# Mutating a helical minibinder against an Actinomycetes redoxin domain-containing protein

Target, a redoxin domain-containing protein from Actinomycetes: MFSDAMRTSVERSLHGGHRHGTKGEQAMTQTISTAGYNYAHFGFEHRTMDHFGGVRIGEAAPDFTATRLDGTRVRLSDFRGTPIVLETGSVSCPMFVSHIEQMNALARRYPDVLFLVLYVREAHPGQHVRAHQNAAEKAAAARMVVVQEGEGRVILIDDLAGTAHRQYGAMPNTVHVIDSQGGVVFRAMWNDVSAVDAALQRVPAGQEVAAVQTRFRPAGLHTLVRVLRRAGWRAVWDFMIAFPRVAGAHLRPSHLRAFTEPPPELS

Starting minibinder, 75 residues: GLREEMEDVVLGYRELEEIFEERKAELRAEGGGEAEEELEQVRAMQDLVREAYALVMEAWEAQDPELFREVLREL

Here is the predicted structure of the unmutated complex.
Amino acid sequence: MFSDAMRTSVERSLHGGHRHGTKGEQAMTQTISTAGYNYAHFGFEHRTMDHFGGVRIGEAAPDFTATRLDGTRVRLSDFRGTPIVLETGSVSCPMFVSHIEQMNALARRYPDVLFLVLYVREAHPGQHVRAHQNAAEKAAAARMVVVQEGEGRVILIDDLAGTAHRQYGAMPNTVHVIDSQGGVVFRAMWNDVSAVDAALQRVPAGQEVAAVQTRFRPAGLHTLVRVLRRAGWRAVWDFMIAFPRVAGAHLRPSHLRAFTEPPPELS
Amino acid sequence: GLREEMEDVVLGYRELEEIFEERKAELRAEGGGEAEEELEQVRAMQDLVREAYALVMEAWEAQDPELFREVLREL
Repeated sequence: MFSDAMRTSVERSLHGGHRHGTKGEQAMTQTISTAGYNYAHFGFEHRTMDHFGGVRIGEAAPDFTATRLDGTRVRLSDFRGTPIVLETGSVSCPMFVSHIEQMNALARRYPDVLFLVLYVREAHPGQHVRAHQNAAEKAAAARMVVVQEGEGRVILIDDLAGTAHRQYGAMPNTVHVIDSQGGVVFRAMWNDVSAVDAALQRVPAGQEVAAVQTRFRPAGLHTLVRVLRRAGWRAVWDFMIAFPRVAGAHLRPSHLRAFTEPPPELS
Repeated sequence: GLREEMEDVVLGYRELEEIFEERKAELRAEGGGEAEEELEQVRAMQDLVREAYALVMEAWEAQDPELFREVLREL
């Protein structure tokens, strides 16, 4: 009953076609400060594992404007009435890349749920995938995810300042489940496909979603190396230099407490 | 499981070795004092990575030598 007609309606809404954001909007976007958000080189100071901020379970999902790959603008609230799975990512994020195939499969199993990617700052910039200096560069990076990694979900590109990304916690690879009324019912600091699946099974029945537990599962070494190599030697080197401190931070009690909502399972 | 973890690490390490060799070749071709300084840093990092990899390989060989040899043979 919902499958084809709902998908067609959503597809038409997502492919709306008319252009908002004329020269005036471009000028406004160009004046928006990006200071302090994008970083040219990954370092230990850019780890965001100590605190998972942004919208909380039980709160209304913050609305935002984003740009689709075809250049059309959309608002998150345009999709009110449909449950949403919103994952943040970038082509230089090994965690994000490692989840793409499984998230594509999950989206196919839940045709009544809208699966969205919020494209954010580059997690591991290098000379071939650099920190975004303009909207065109960010859009080009987002297209690489589709072309090179087979991303099948709808990509919403955040602005250069990361306005939406900050509202959702500013972590490299988070996920939020938003119910049809626009409320956040589940979130994870690091995407966990099995946990999202478990949360989605509980939403239609009105069951408590907050009891779903998550597990941090780092990207495999082969995926990590492939993603960093694509970004360039600078990304590889920066990661190598930061790795001992980043690895140590994952094991500290403060990191474990950052996963208390719901509590994370460690691999 | 364990086979998949072994394969992942072996394949990732082989690609990482290629990346290090490629960078060293670039620096040798560039030449000069700054390139020589970076070349030494890259060599030192590569040595650390090789040492870590050897420890993992030794642990896996001790854990399941038949599987370990099979994985290496097939890759």

The site was a largely helical stretch of the target from Gly220 to Ile241. It offered Leu221 and His222 at one end, Val225 and the positively charged Arg229 in the middle, and a hydrophobic patch of Trp233, Val236, Trp237 and Met240 at the other end. The binder faced it with helices 1 and 2.

Every structure and binding effect described here was computed, not measured. Each design was made from, and compared with, the best sequence so far, called the template.

## p.Glu15Leu

Glu15, on binder helix 1, hydrogen-bonded to the target's His222, lay against Val225 and formed a salt bridge with Arg229. With leucine there, predicted affinity fell sharply.

No reliable binding mode emerged. Leucine could in principle cover Val225, but it has neither a charge nor a side-chain hydrogen-bond acceptor, so the polar links were probably what it failed to replace.

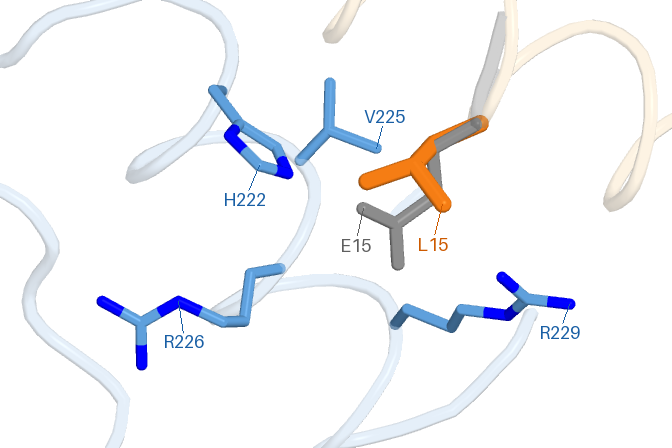
p.Glu15Leu laid onto the template's pose, with the old side chain gray, the new one orange, and target residues His222, Val225, Arg226 and Arg229 blue. Throughout, dashed lines are the polar contacts of just the one model drawn; the text goes by what most predictions agree on, which may be fewer bonds.

## p.Gly12Ser

Gly12 of helix 1 only grazed the target's Leu221, His222 and Val225. The serine design scored far below the template.

Its placement on the target was uncertain. A glycine with little contact can still matter: having no side chain may let two helices approach more closely than even serine allows.

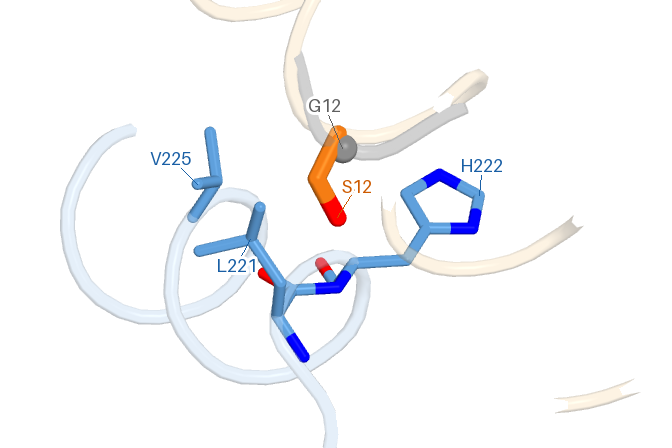
p.Gly12Ser overlaid on the template's pose beside target Leu221, His222 and Val225.

## p.Gln41Lys

On binder helix 2, Gln41 rested against the target's Trp237. Lysine brought a large increase in predicted affinity, and this design became the template.

Lys41 met the same tryptophan, so the contacts alone did not explain the gain. Plausibly, its methylene chain lay along the indole while its charged tip made a cation–π interaction.

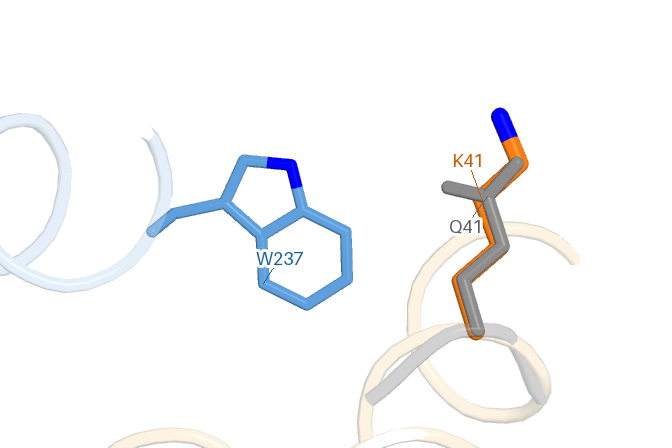
p.Gln41Lys next to target Trp237.

## p.Phe20Met

In the new template, Phe20 of helix 1 touched the target's Trp233 and Met240. Predicted binding was greatly reduced by methionine.

The complex could not be modelled with confidence. Methionine is also hydrophobic, which suggests that the flat, rigid ring mattered beyond simple greasiness.

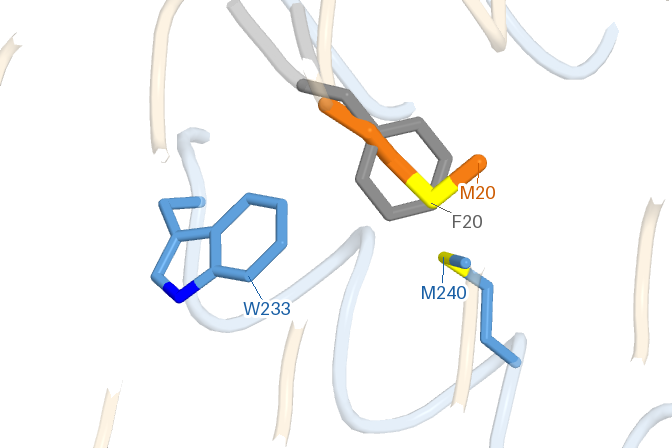
p.Phe20Met with target Trp233 and Met240.

## p.Leu16Phe

Leu16 of helix 1 contacted both Val225 and Met240 of the target. Phenylalanine underperformed in silico by a wide margin.

The ring kept Met240 but lost Val225, and the binder's Glu15 lost its hydrogen bond to target His222. The extra bulk may have nudged helix 1 out of position.

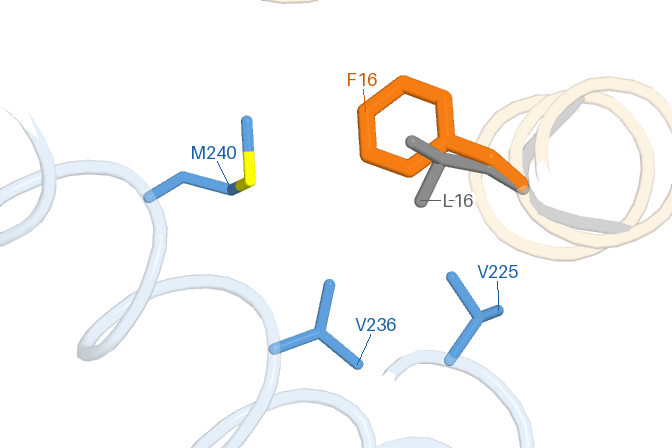
p.Leu16Phe among target Val225, Val236 and Met240.

## p.Ile19Thr

Ile19, also on helix 1, nestled against the target's Arg229, Trp233 and Val236. Predicted affinity decreased with threonine.

Thr19 still touched Arg229 and Trp233 and added a hydrogen bond to the arginine, but no longer reached Val236. Elsewhere, binder Glu15 picked up target Arg226, while binder Leu16 let go of Met240. The new polar bond apparently did not repay the lost hydrophobic packing.

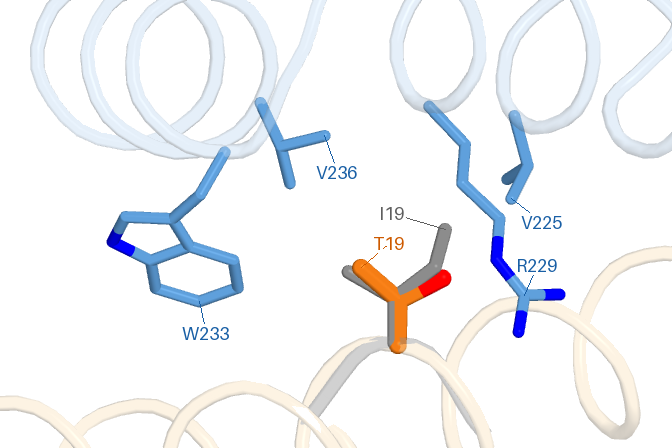
p.Ile19Thr, with the template laid onto the new pose, near target Val225, Arg229, Trp233 and Val236.

## p.Gly12His

Histidine replaced the binder glycine that skimmed target Leu221, His222 and Val225. Predicted affinity fell steeply.

No convincing bound arrangement was found. Since small serine and bulky histidine both failed, lack of room is the simplest reading.

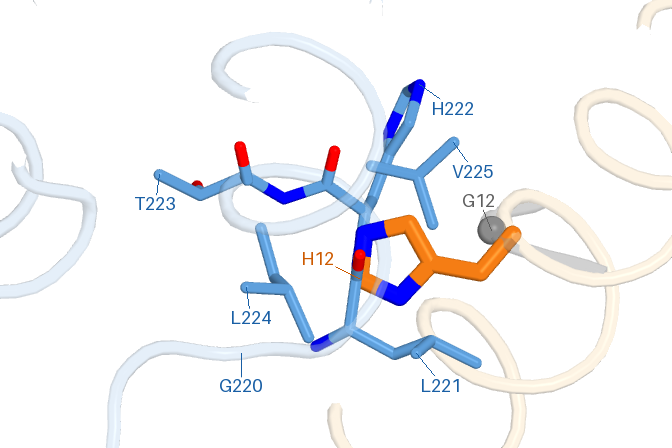
p.Gly12His superposed on the template's pose, with target residues Gly220 through Val225.

## p.Leu16Glu

This mutation put a carboxylate where the binder's Leu16 had met target Val225 and Met240. The design scored far below the template.

It had no dependable pose. Burying a charge between nonpolar side chains would probably cost its hydration with little in return.

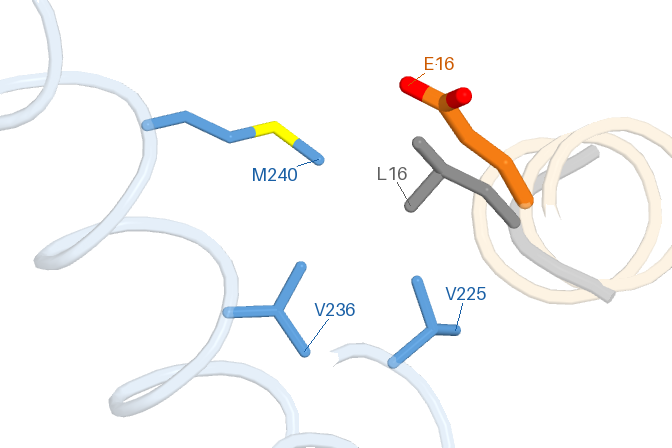
p.Leu16Glu on the template's pose, facing target Val225, Val236 and Met240.

## p.Leu16Trp

The same leucine, with its contacts to target Val225 and Met240, was changed to tryptophan. A large decrease in predicted affinity followed.

The binder could not be placed reliably. Together with the phenylalanine and glutamate results, this points to a space suited to a medium-sized aliphatic side chain.

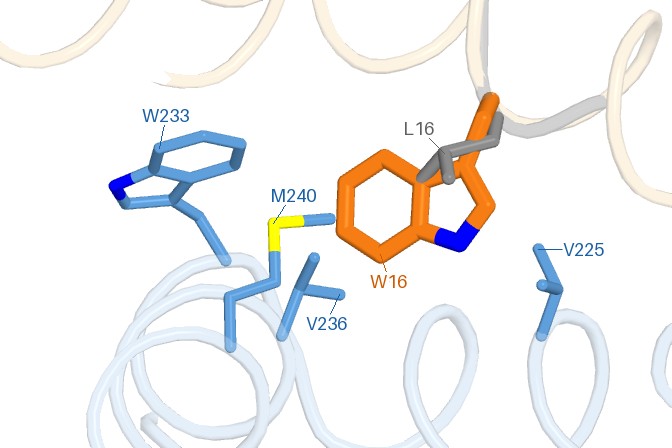
p.Leu16Trp overlaid on the template's pose near target Val225, Trp233, Val236 and Met240.

## p.Val42Ala

Val42 of helix 2 leaned on the target's Trp233. Shortening it to alanine reduced predicted binding.

Ala42 made only glancing contact with Trp233 and Trp237. Removing two methyl groups likely loosened the fit against the aromatic patch.

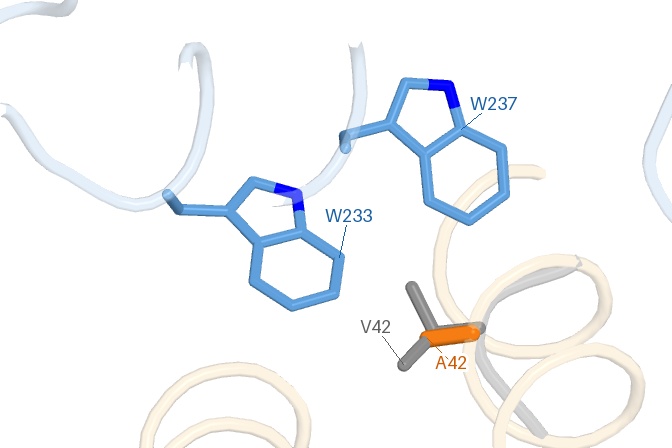
p.Val42Ala, with the template laid onto the new pose, beside target Trp233 and Trp237.

## p.Lys41Ile

The binder's Lys41, which lay against target Trp237, became isoleucine. This design underperformed heavily in silico.

No trustworthy complex resulted. Isoleucine is shorter, branched and uncharged, so it may have been unable to engage the indole as lysine did.

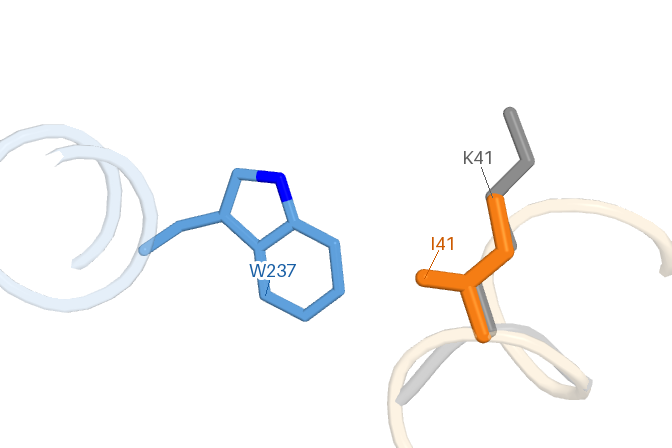
p.Lys41Ile on the template's pose by target Trp237.

## p.Lys41Tyr

Tyrosine took the place of Lys41 opposite the target's Trp237. Predicted binding was much reduced.

The binding mode was again unresolved. Lysine and glutamine both fared better than isoleucine or tyrosine, suggesting a preference for a slender, flexible chain with a polar, ideally positive, tip.

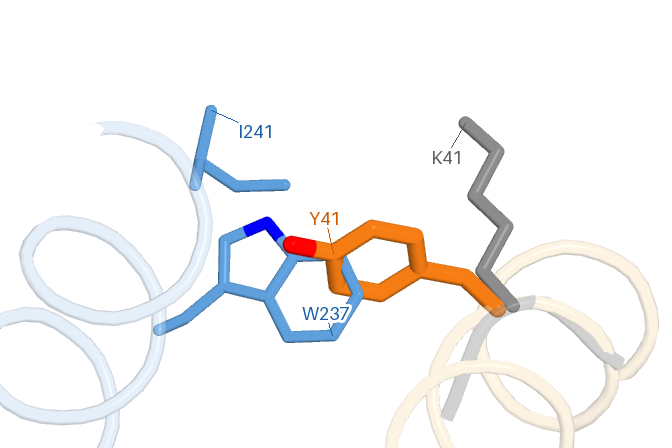
p.Lys41Tyr superposed on the template's pose with target Trp237 and Ile241.

## p.Asp8Leu

Asp8 of helix 1 touched the target's Gly220 and Leu221 and hydrogen-bonded to the backbone of Leu221 and His222. With leucine, predicted affinity dropped far below the template's.

No well-defined pose remained. Aspartate probably capped the exposed backbone amides at the start of the target helix, which a hydrocarbon side chain cannot do.

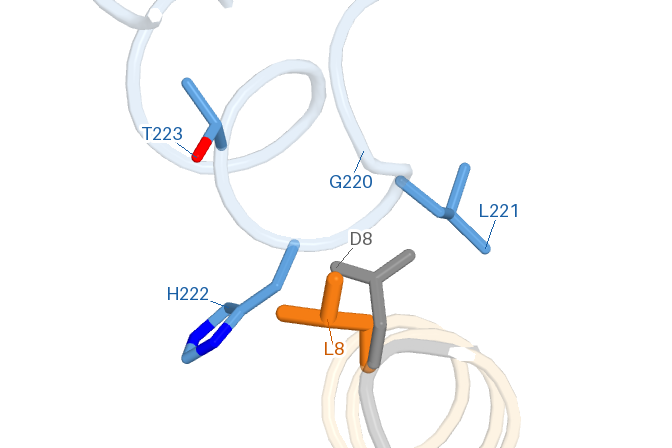
p.Asp8Leu laid onto the template's pose near target Gly220, Leu221, His222 and Thr223.

## p.Ala44Arg

Ala44 of helix 2 had no consistent contact with the target. Predicted affinity rose with arginine, and the mutation was kept.

Arg44 made no lasting contact either, and binder Leu16 lost its contact with target Met240, so the contacts did not account for the gain. An indirect effect on helix stability or charge is possible.

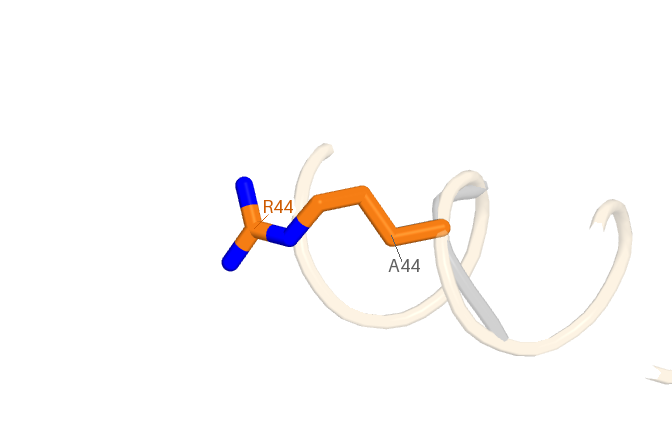
p.Ala44Arg, with no target residue near enough to be drawn.

## The resulting binder

The best design carried p.Gln41Lys + p.Ala44Arg. It far outperformed the start in silico, and its interface was modelled with confidence.

Final sequence: GLREEMEDVVLGYRELEEIFEERKAELRAEGGGEAEEELEKVRRMQDLVREAYALVMEAWEAQDPELFREVLREL

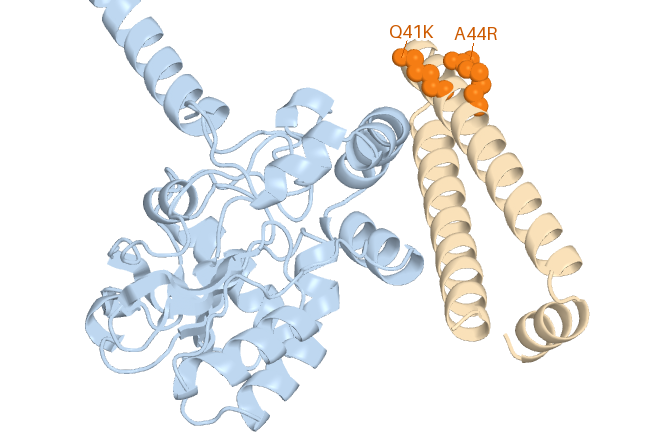
The final complex, with the target pale blue, the binder pale orange, and the side chains from p.Gln41Lys + p.Ala44Arg as orange spheres.

## What this target wants from a binder

On binder helix 1, the predictions favored Asp8 for the target backbone at Leu221 and His222, glycine at position 12, and Glu15 for His222 and Arg229. The binder's Glu18 and Glu22 also paired with Arg229, though neither was varied.

For the target's nonpolar surface from Val225 to Met240, they favored closely fitted side chains on the binder: aliphatic Leu16, Ile19 and Val42, and aromatic Phe20. Lys41 was the preferred partner for target Trp237, and Arg44 helped without steady contact.

They disfavored leucine in place of the acids at binder positions 8 and 15, added bulk at 12, aromatic or acidic residues at 16, smaller residues at 19 and 42, loss of the ring at 20, and isoleucine or tyrosine at 41.